Q: The target is the excisionase of Caulobacter sp. BP25: MMTRKTMANLLDHPRALPGDAIEKAALAAAMAPLLTPAQVADMLTVSERTLERWRMTGEGPEYVALSRKVVRYDAVALATFVEARRRINTAA

The starting design is a 66-residue minibinder: SREERIEKLTVLIIALKFAIINLENKLEKNKGKTSKKTKAKVKQTKEQLAAAKIALKLVKEELAKQ

Co-folded model of the target and the binder:
Amino acid sequence: MMTRKTMANLLDHPRALPGDAIEKAALAAAMAPLLTPAQVADMLTVSERTLERWRMTGEGPEYVALSRKVVRYDAVALATFVEARRRINTAA
Amino acid sequence: SREERIEKLTVLIIALKFAIINLENKLEKNKGKTSKKTKAKVKQTKEQLAAAKIALKLVKEELAKQ
């Protein structure tokens, strides 16, 4: 699929070949701002306390410690965590 | 493999949905603010949002081909 040139400016970073949807999606996801614990808790519909506990136990999404007091999550790590826990009907 | 490609596409779809929510929330937080610095940030956020929505459409189309 070919996007219009005016939209190409929105993806104007070191680029993969045109037409590679996976490469474009990875770039767009990588350019998105990191998520705070409050945002992740809201997106997953859990408390921030639950998310903090998951950081201590290793049960939760991968996170980035920017400093001793500042934790962030990236959207791909969050998506990987969610997809790994998807359950499907075993009767199929 | 086809299975690995489907998994990658699925993860990217979910990631882009989270990114879009984040970007939309940033736009809402800045709604009505008119400073020059805020206007530049809003412009950048709108550009990132448009790119993420285009990427999401492309990945969904690619997944449908599998």

How does it sit on the target?

A: Every structure here, and every gain, loss or lack of change, is a computed estimate rather than a measurement. The binder's first helix makes most of the contacts. Its Val11, Ile14, Ala15 and Phe18 lie along the target helix spanning Ala75 to Glu83, while its Leu9, Leu12 and Leu16 meet another, from Ile22 to Ala29. The binder's second helix adds contacts around target Ala25.

Q: Binder Val11 rests against target Ala79, Thr80 and Glu83. Is binding weaker or stronger with V11N?

A: Much weaker, by prediction, and the binder has no reliable placement. Asparagine probably brings a polar amide to a spot that suits hydrocarbon. Val11 stays.

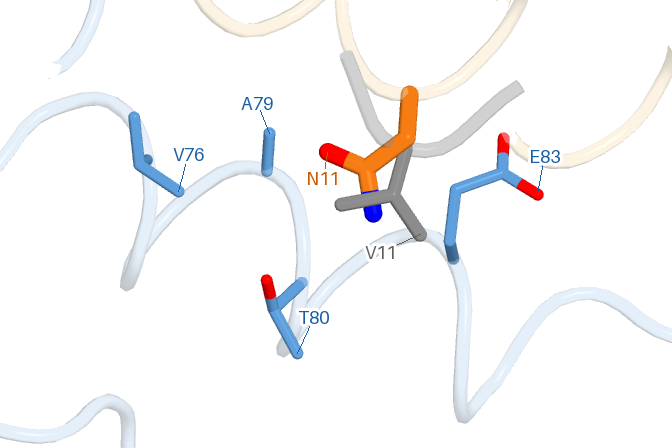
V11N, with the old side chain in gray, the new one in orange, and target Val76, Ala79, Thr80 and Glu83 in blue. Throughout, dashed lines are the polar contacts of just the one model drawn; only those that persist from model to model count as bonds in the text.

Q: Binder Glu7 has no lasting contact, and Leu23 lies against target Pro33. Does E7R with L23H help or hurt?

A: It is predicted to help, making this the best design so far. Arg7 stays free of the target, and His23 only grazes target Ala32 and Pro33. The binder shifts, however: its Arg5 forms a salt bridge with target Glu23, and its Leu12 moves onto target Glu23 and Leu27. That new seating may explain the gain, which cannot be assigned to either mutation alone.

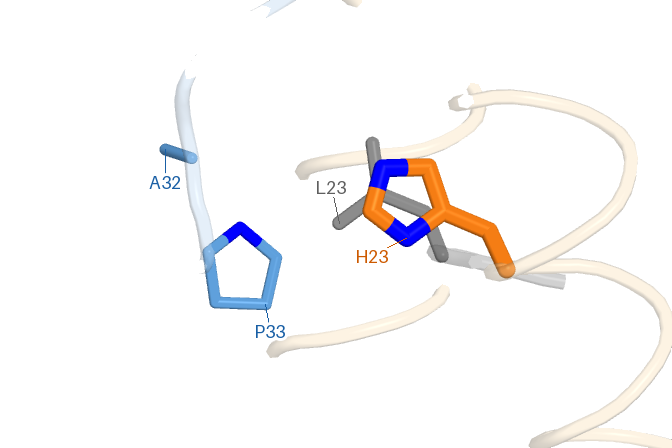
L23H beside target Ala32 and Pro33.

Q: On the binder's second helix, Ala55 now touches target Ala26. Does the A55D variant gain or lose affinity?

A: It loses a great deal of predicted affinity. Asp55 pairs with target Lys24 and touches Ala25, but the binder moves and its Arg5 loses the salt bridge. Holding a charge against these target alanines may cost more than the new pairing repays.

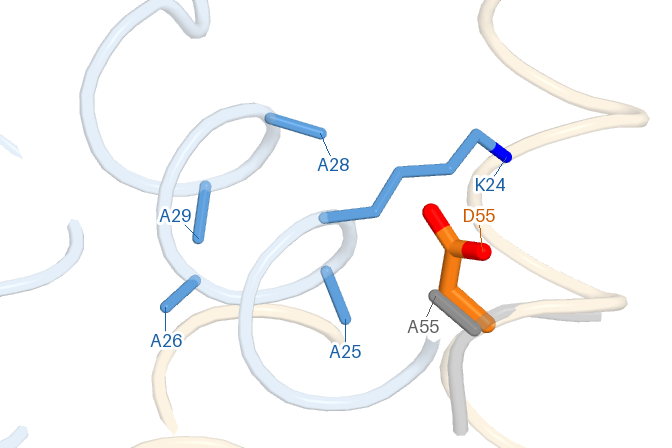
A55D with target Lys24, Ala25 and Ala26.

Q: Binder Lys8 grazes target Glu23, Leu12 meets Glu23, Ala26 and Leu27, Ala19 skims Ala29, Ala30 and Ala75, and Ala51 touches Met7. With K8M, L12V, A19E and A51P, would the complex be more or less stable?

A: Far less stable in the prediction, with no dependable bound arrangement. Proline could disrupt the second helix, glutamate puts a charge near target alanines, and valine has less reach than leucine. Any of these might be responsible.

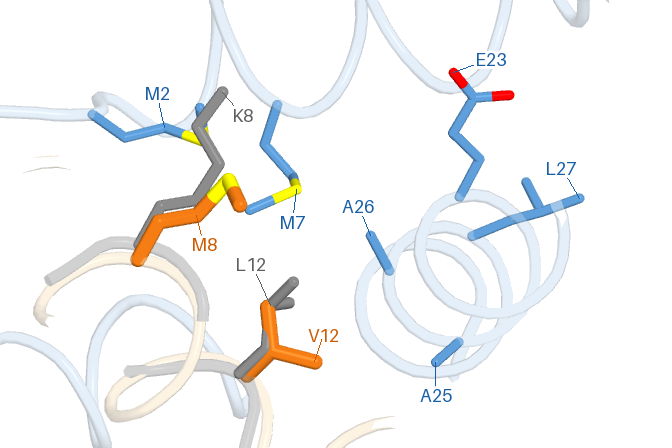
L12V and K8M with target Met7, Glu23, Ala26 and Leu27.

Q: Binder Val11 still contacts target Ala79 and Glu83. How would V11E fare against the best design so far?

A: Likely far worse, and no clear binding position emerges. Target Glu83 may repel the glutamate, but since neutral asparagine also fares badly, lost hydrophobic contact is the simpler shared explanation.

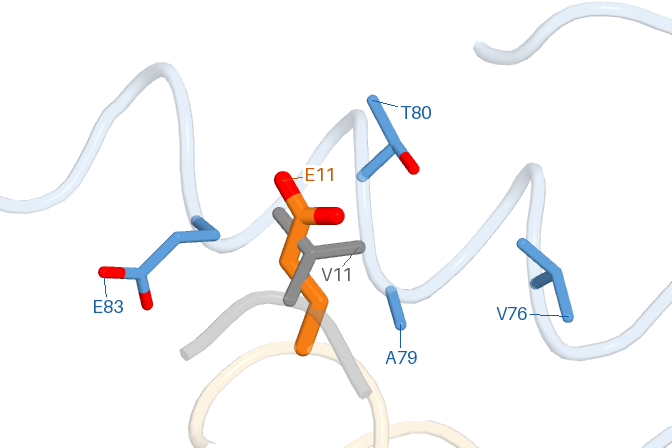
V11E among target Val76, Ala79, Thr80 and Glu83.

Q: Binder Leu16 covers target Ala26, Ala29 and Ala30, and binder Ile54 touches target Leu11. Weaker or stronger with L16Q and I54M?

A: Modelled binding is much weaker. Gln16 hydrogen-bonds to the backbone of target Ala25, Met54 holds no regular contact, and the binder shifts. One hydrogen bond probably cannot replace leucine's cover of the alanines, although I54M may contribute.

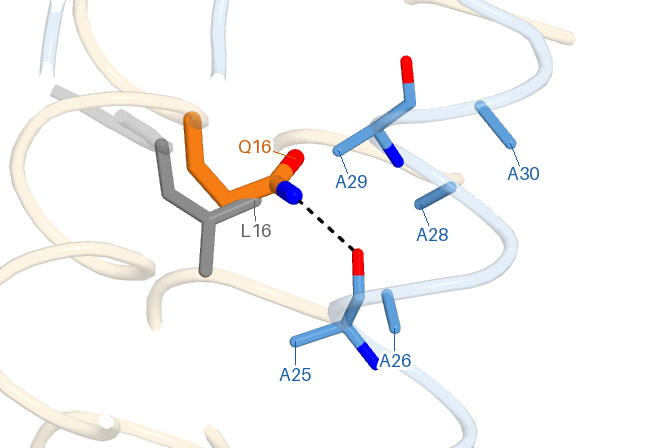
L16Q with target Ala25, Ala26, Ala29 and Ala30.

Q: Binder Lys8 lightly touches target Glu23, and binder Ala51 sits against target Met7. Do K8V and A51K help or hurt?

A: They are expected to hurt. In a shifted arrangement, Val8 meets target Leu10 and Lys51 only brushes target Ala28. Losing the Met7 contact may outweigh the new one, but the two mutations cannot be separated.

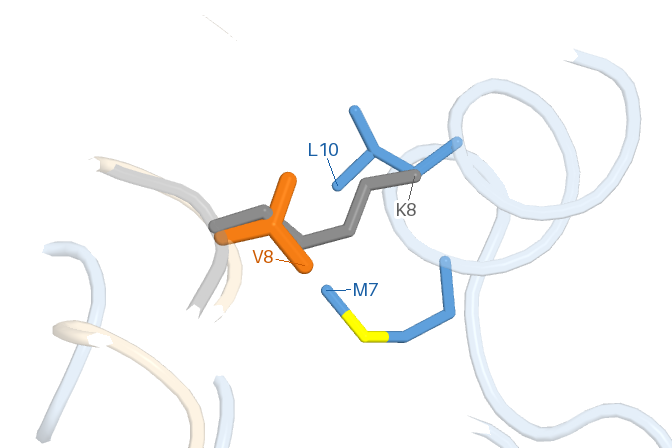
K8V near target Met7 and Leu10, with the old binder superimposed on the new pose.

Q: Binder Ile14 lies on target Ala79 and Glu83. Tell me whether I14K gains or loses affinity.

A: Its computed affinity falls sharply. Lys14 keeps both contacts, adds target Val82 and forms a salt bridge with Glu83, while binder Phe18 loses target Leu44. These contacts do not explain so large a drop; partly burying a charge may be the cost.

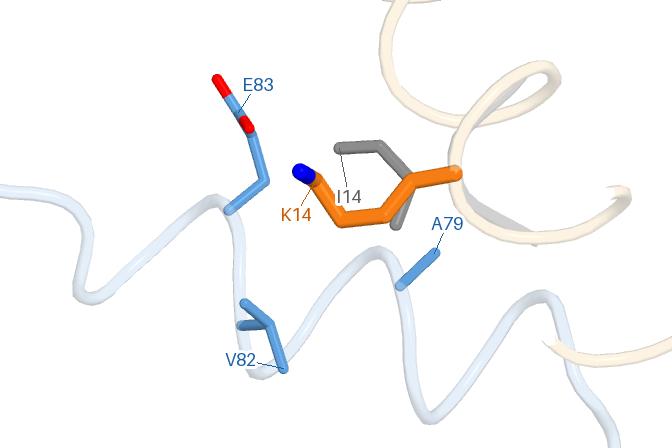
I14K against target Ala79, Val82 and Glu83.

Q: Binder Ala15 nestles against target Ala75 and Val76. Would A15I make the complex more or less stable?

A: Much less stable, as modelled, and the binder cannot be placed with confidence. The helices probably approach too closely here to admit a bulky, branched side chain.

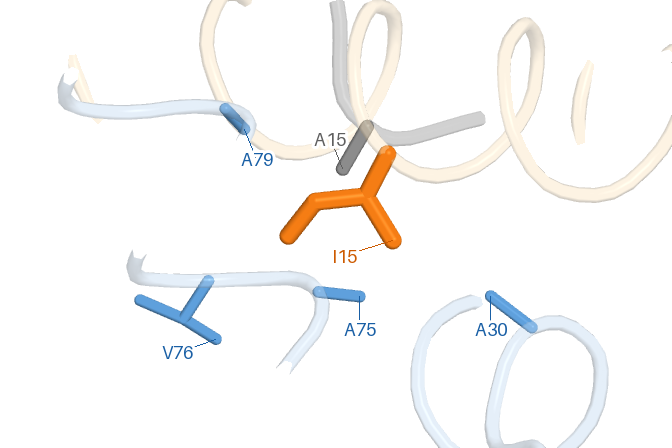
A15I among target Ala30, Ala75, Val76 and Ala79.

Q: Four binder residues touch the target only lightly: His23 at Ala32 and Pro33, Lys26 at Pro33, Val59 at Ile22 and Ala26, and Glu62 at Gly19 and Ile22. How would a variant with H23M, K26L, V59K and E62N compare?

A: Likely worse than the best design so far. Met23 meets target Ala30 and Lys59 forms a salt bridge with target Glu23, while Leu26 and Asn62 have no consistent partners. The binder shifts, its Arg5 gives up Glu23, and its Leu12 loses some packing, so the new contacts may be a poor trade.

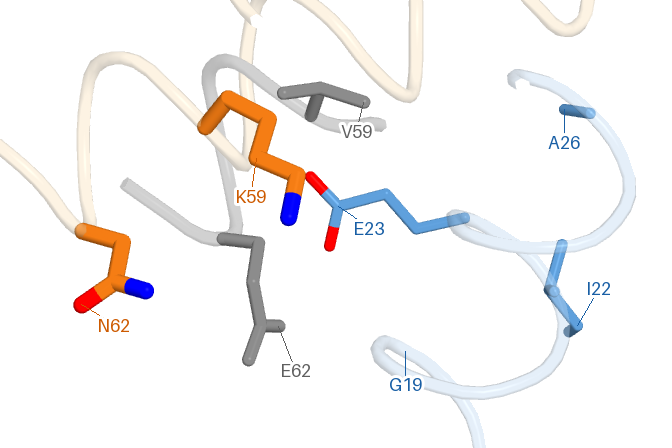
V59K and E62N with target Gly19, Ile22, Glu23 and Ala26.

Q: Back to binder Val11, on target Ala79 and Glu83. Weaker or stronger with V11I?

A: Stronger, by prediction, so Ile11 joins Arg7 and His23 in the best design so far. It touches the same two target residues, and its extra carbon plausibly fills the space better while keeping it nonpolar.

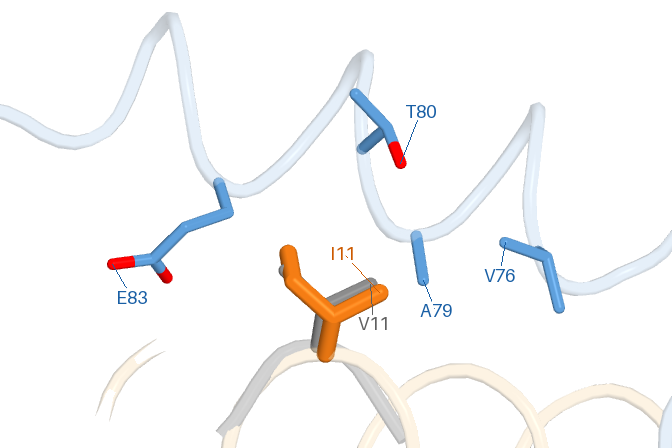
V11I among target Val76, Ala79, Thr80 and Glu83.

Q: Binder Arg5 has its salt bridge with target Glu23. Does R5K help or hurt?

A: It hurts predicted binding. Lys5 merely skims target Gly19 and Glu23, and binder Ile14 and Phe18 lose target Glu83 and Leu44, respectively. Arginine's longer reach and broader charged group may be what sustains the bridge in this arrangement.

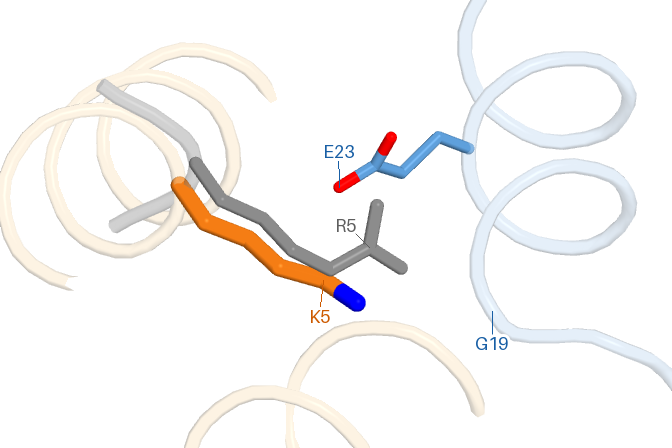
R5K near target Gly19 and Glu23.

Q: Binder Ile14 contacts target Ala79 and Glu83, while binder Asn22 touches target Leu35 and Met43 and hydrogen-bonds to Gln39. Binder Gln48 grazes target Pro33, and Ile54 now has no lasting contact. Is affinity gained or lost with I14L, N22A, Q48E and I54K?

A: Predicted affinity rises, and all four mutations carry forward. Leu14 rests on target Ala79 and Val82, and Ala22 on target Pro33 and Leu35; Glu48 and Lys54 have no regular partners. The binder shifts, bringing its Leu9 onto target Ile22 and its Leu12 onto target Ala25, while the Arg5 bridge disappears. Better nonpolar fit may outweigh the lost polar bonds, though no single mutation can take the credit.

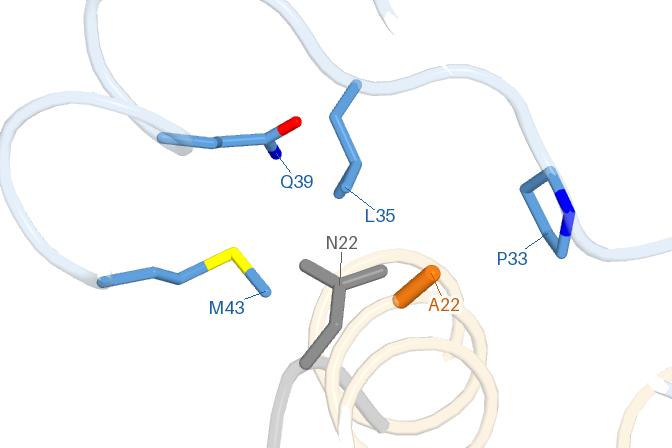
N22A with target Pro33, Leu35, Gln39 and Met43.

Q: Binder Ala52, on the second helix, has no consistent target contact. Would the complex be more or less stable with A52I?

A: About equally stable, as computed. Ile52 just brushes target Ala28, and binder Leu16 picks up target Ala25. The position seems too peripheral for added bulk to matter, so Ala52 stays.

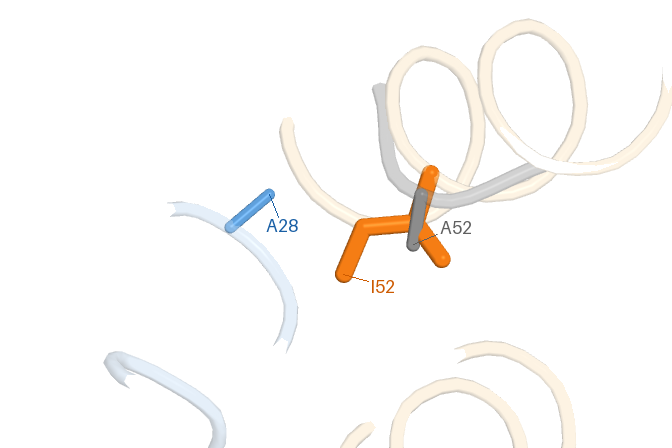
A52I near target Ala28.

Q: Binder Val59 now rests on target Ile22. How would V59T fare against the best design so far?

A: Likely worse. Thr59 loses that contact, and binder Ala55 and Glu62 come away from target Ala25 and Ile22, despite some gains elsewhere. Threonine resembles valine in shape, which suggests its hydroxyl suits this nonpolar contact poorly.

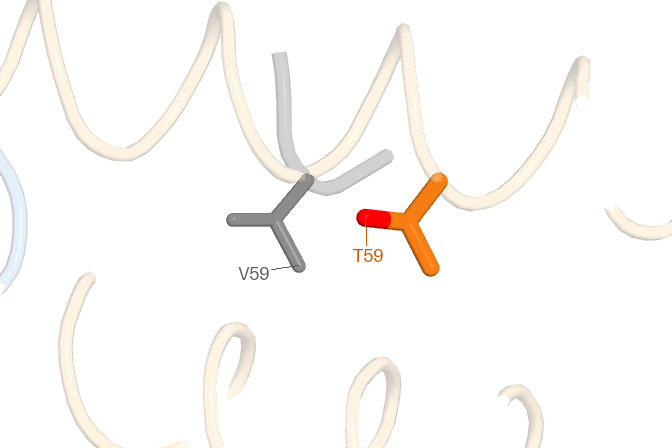
V59T, with the old binder superimposed on the new pose and no target residue close enough to draw.

Q: Binder Ile11 touches target Ala79 and Glu83, and binder Leu16 touches target Ala29. Weaker or stronger with I11L and L16V?

A: Neither; predicted binding is about the same, and the pair is not kept. Binder Leu11 holds the same partners, while Val16 meets target Ala25 instead. Both positions appear to tolerate hydrophobic swaps, although opposing effects could be cancelling.

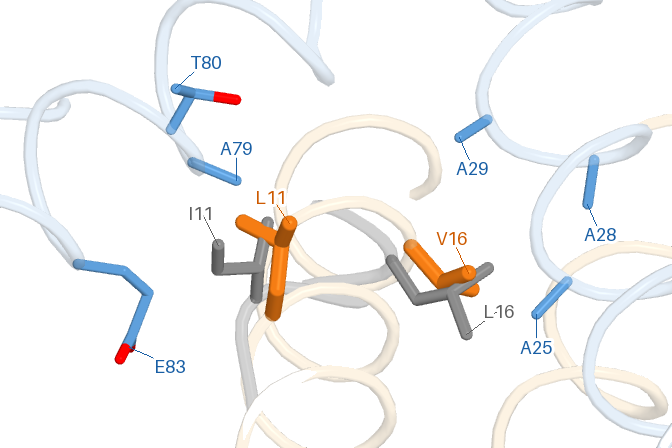
I11L and L16V with target Ala25, Ala29, Ala79 and Glu83.

Q: Which design comes out best overall?

A: The one carrying E7R, V11I, I14L, N22A, L23H, Q48E and I54K. It is predicted to bind far better than the starting design, with a confidently modelled interface.

Its sequence is: SREERIRKLTILILALKFAIIAHENKLEKNKGKTSKKTKAKVKQTKEELAAAKKALKLVKEELAKQ

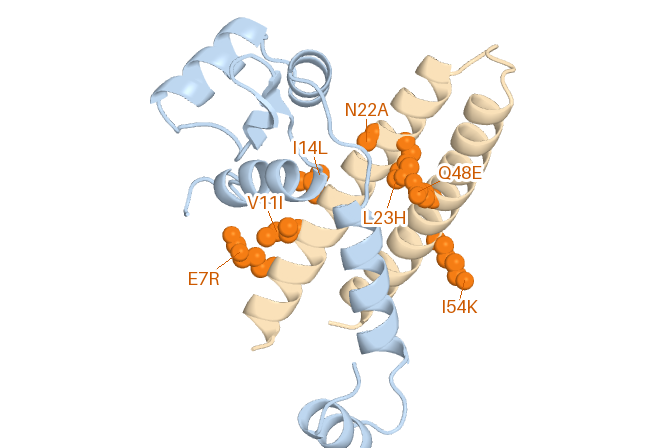
The final complex, with the target in pale blue, the binder in pale orange, and side chains that differ from the start as orange spheres.

Q: What does this target want from a binder?

A: The predictions favor a hydrophobic face on the binder's first helix, matched to two alanine-rich target helices. Around target Ala79, they favor an aliphatic residue at binder position 11, with isoleucine ahead of valine, leucine or isoleucine at 14, and a small alanine at 15. Binder Phe18 reaches from target Met43 to Val82 and looks central, though no variant tests it. Binder Leu9, Leu12 and a nonpolar residue at 16 cover the other target helix, supported by binder Ala55 and Val59, while binder Ala22 fits against target Pro33 and Leu35.

They disfavor polar or charged side chains at binder positions 11, 14, 55 and 59, and probably 16, as well as bulk at 15. New salt bridges do not rescue the variants that put charges on this face, so the predictions favor preserving close nonpolar packing ahead of adding charge pairs.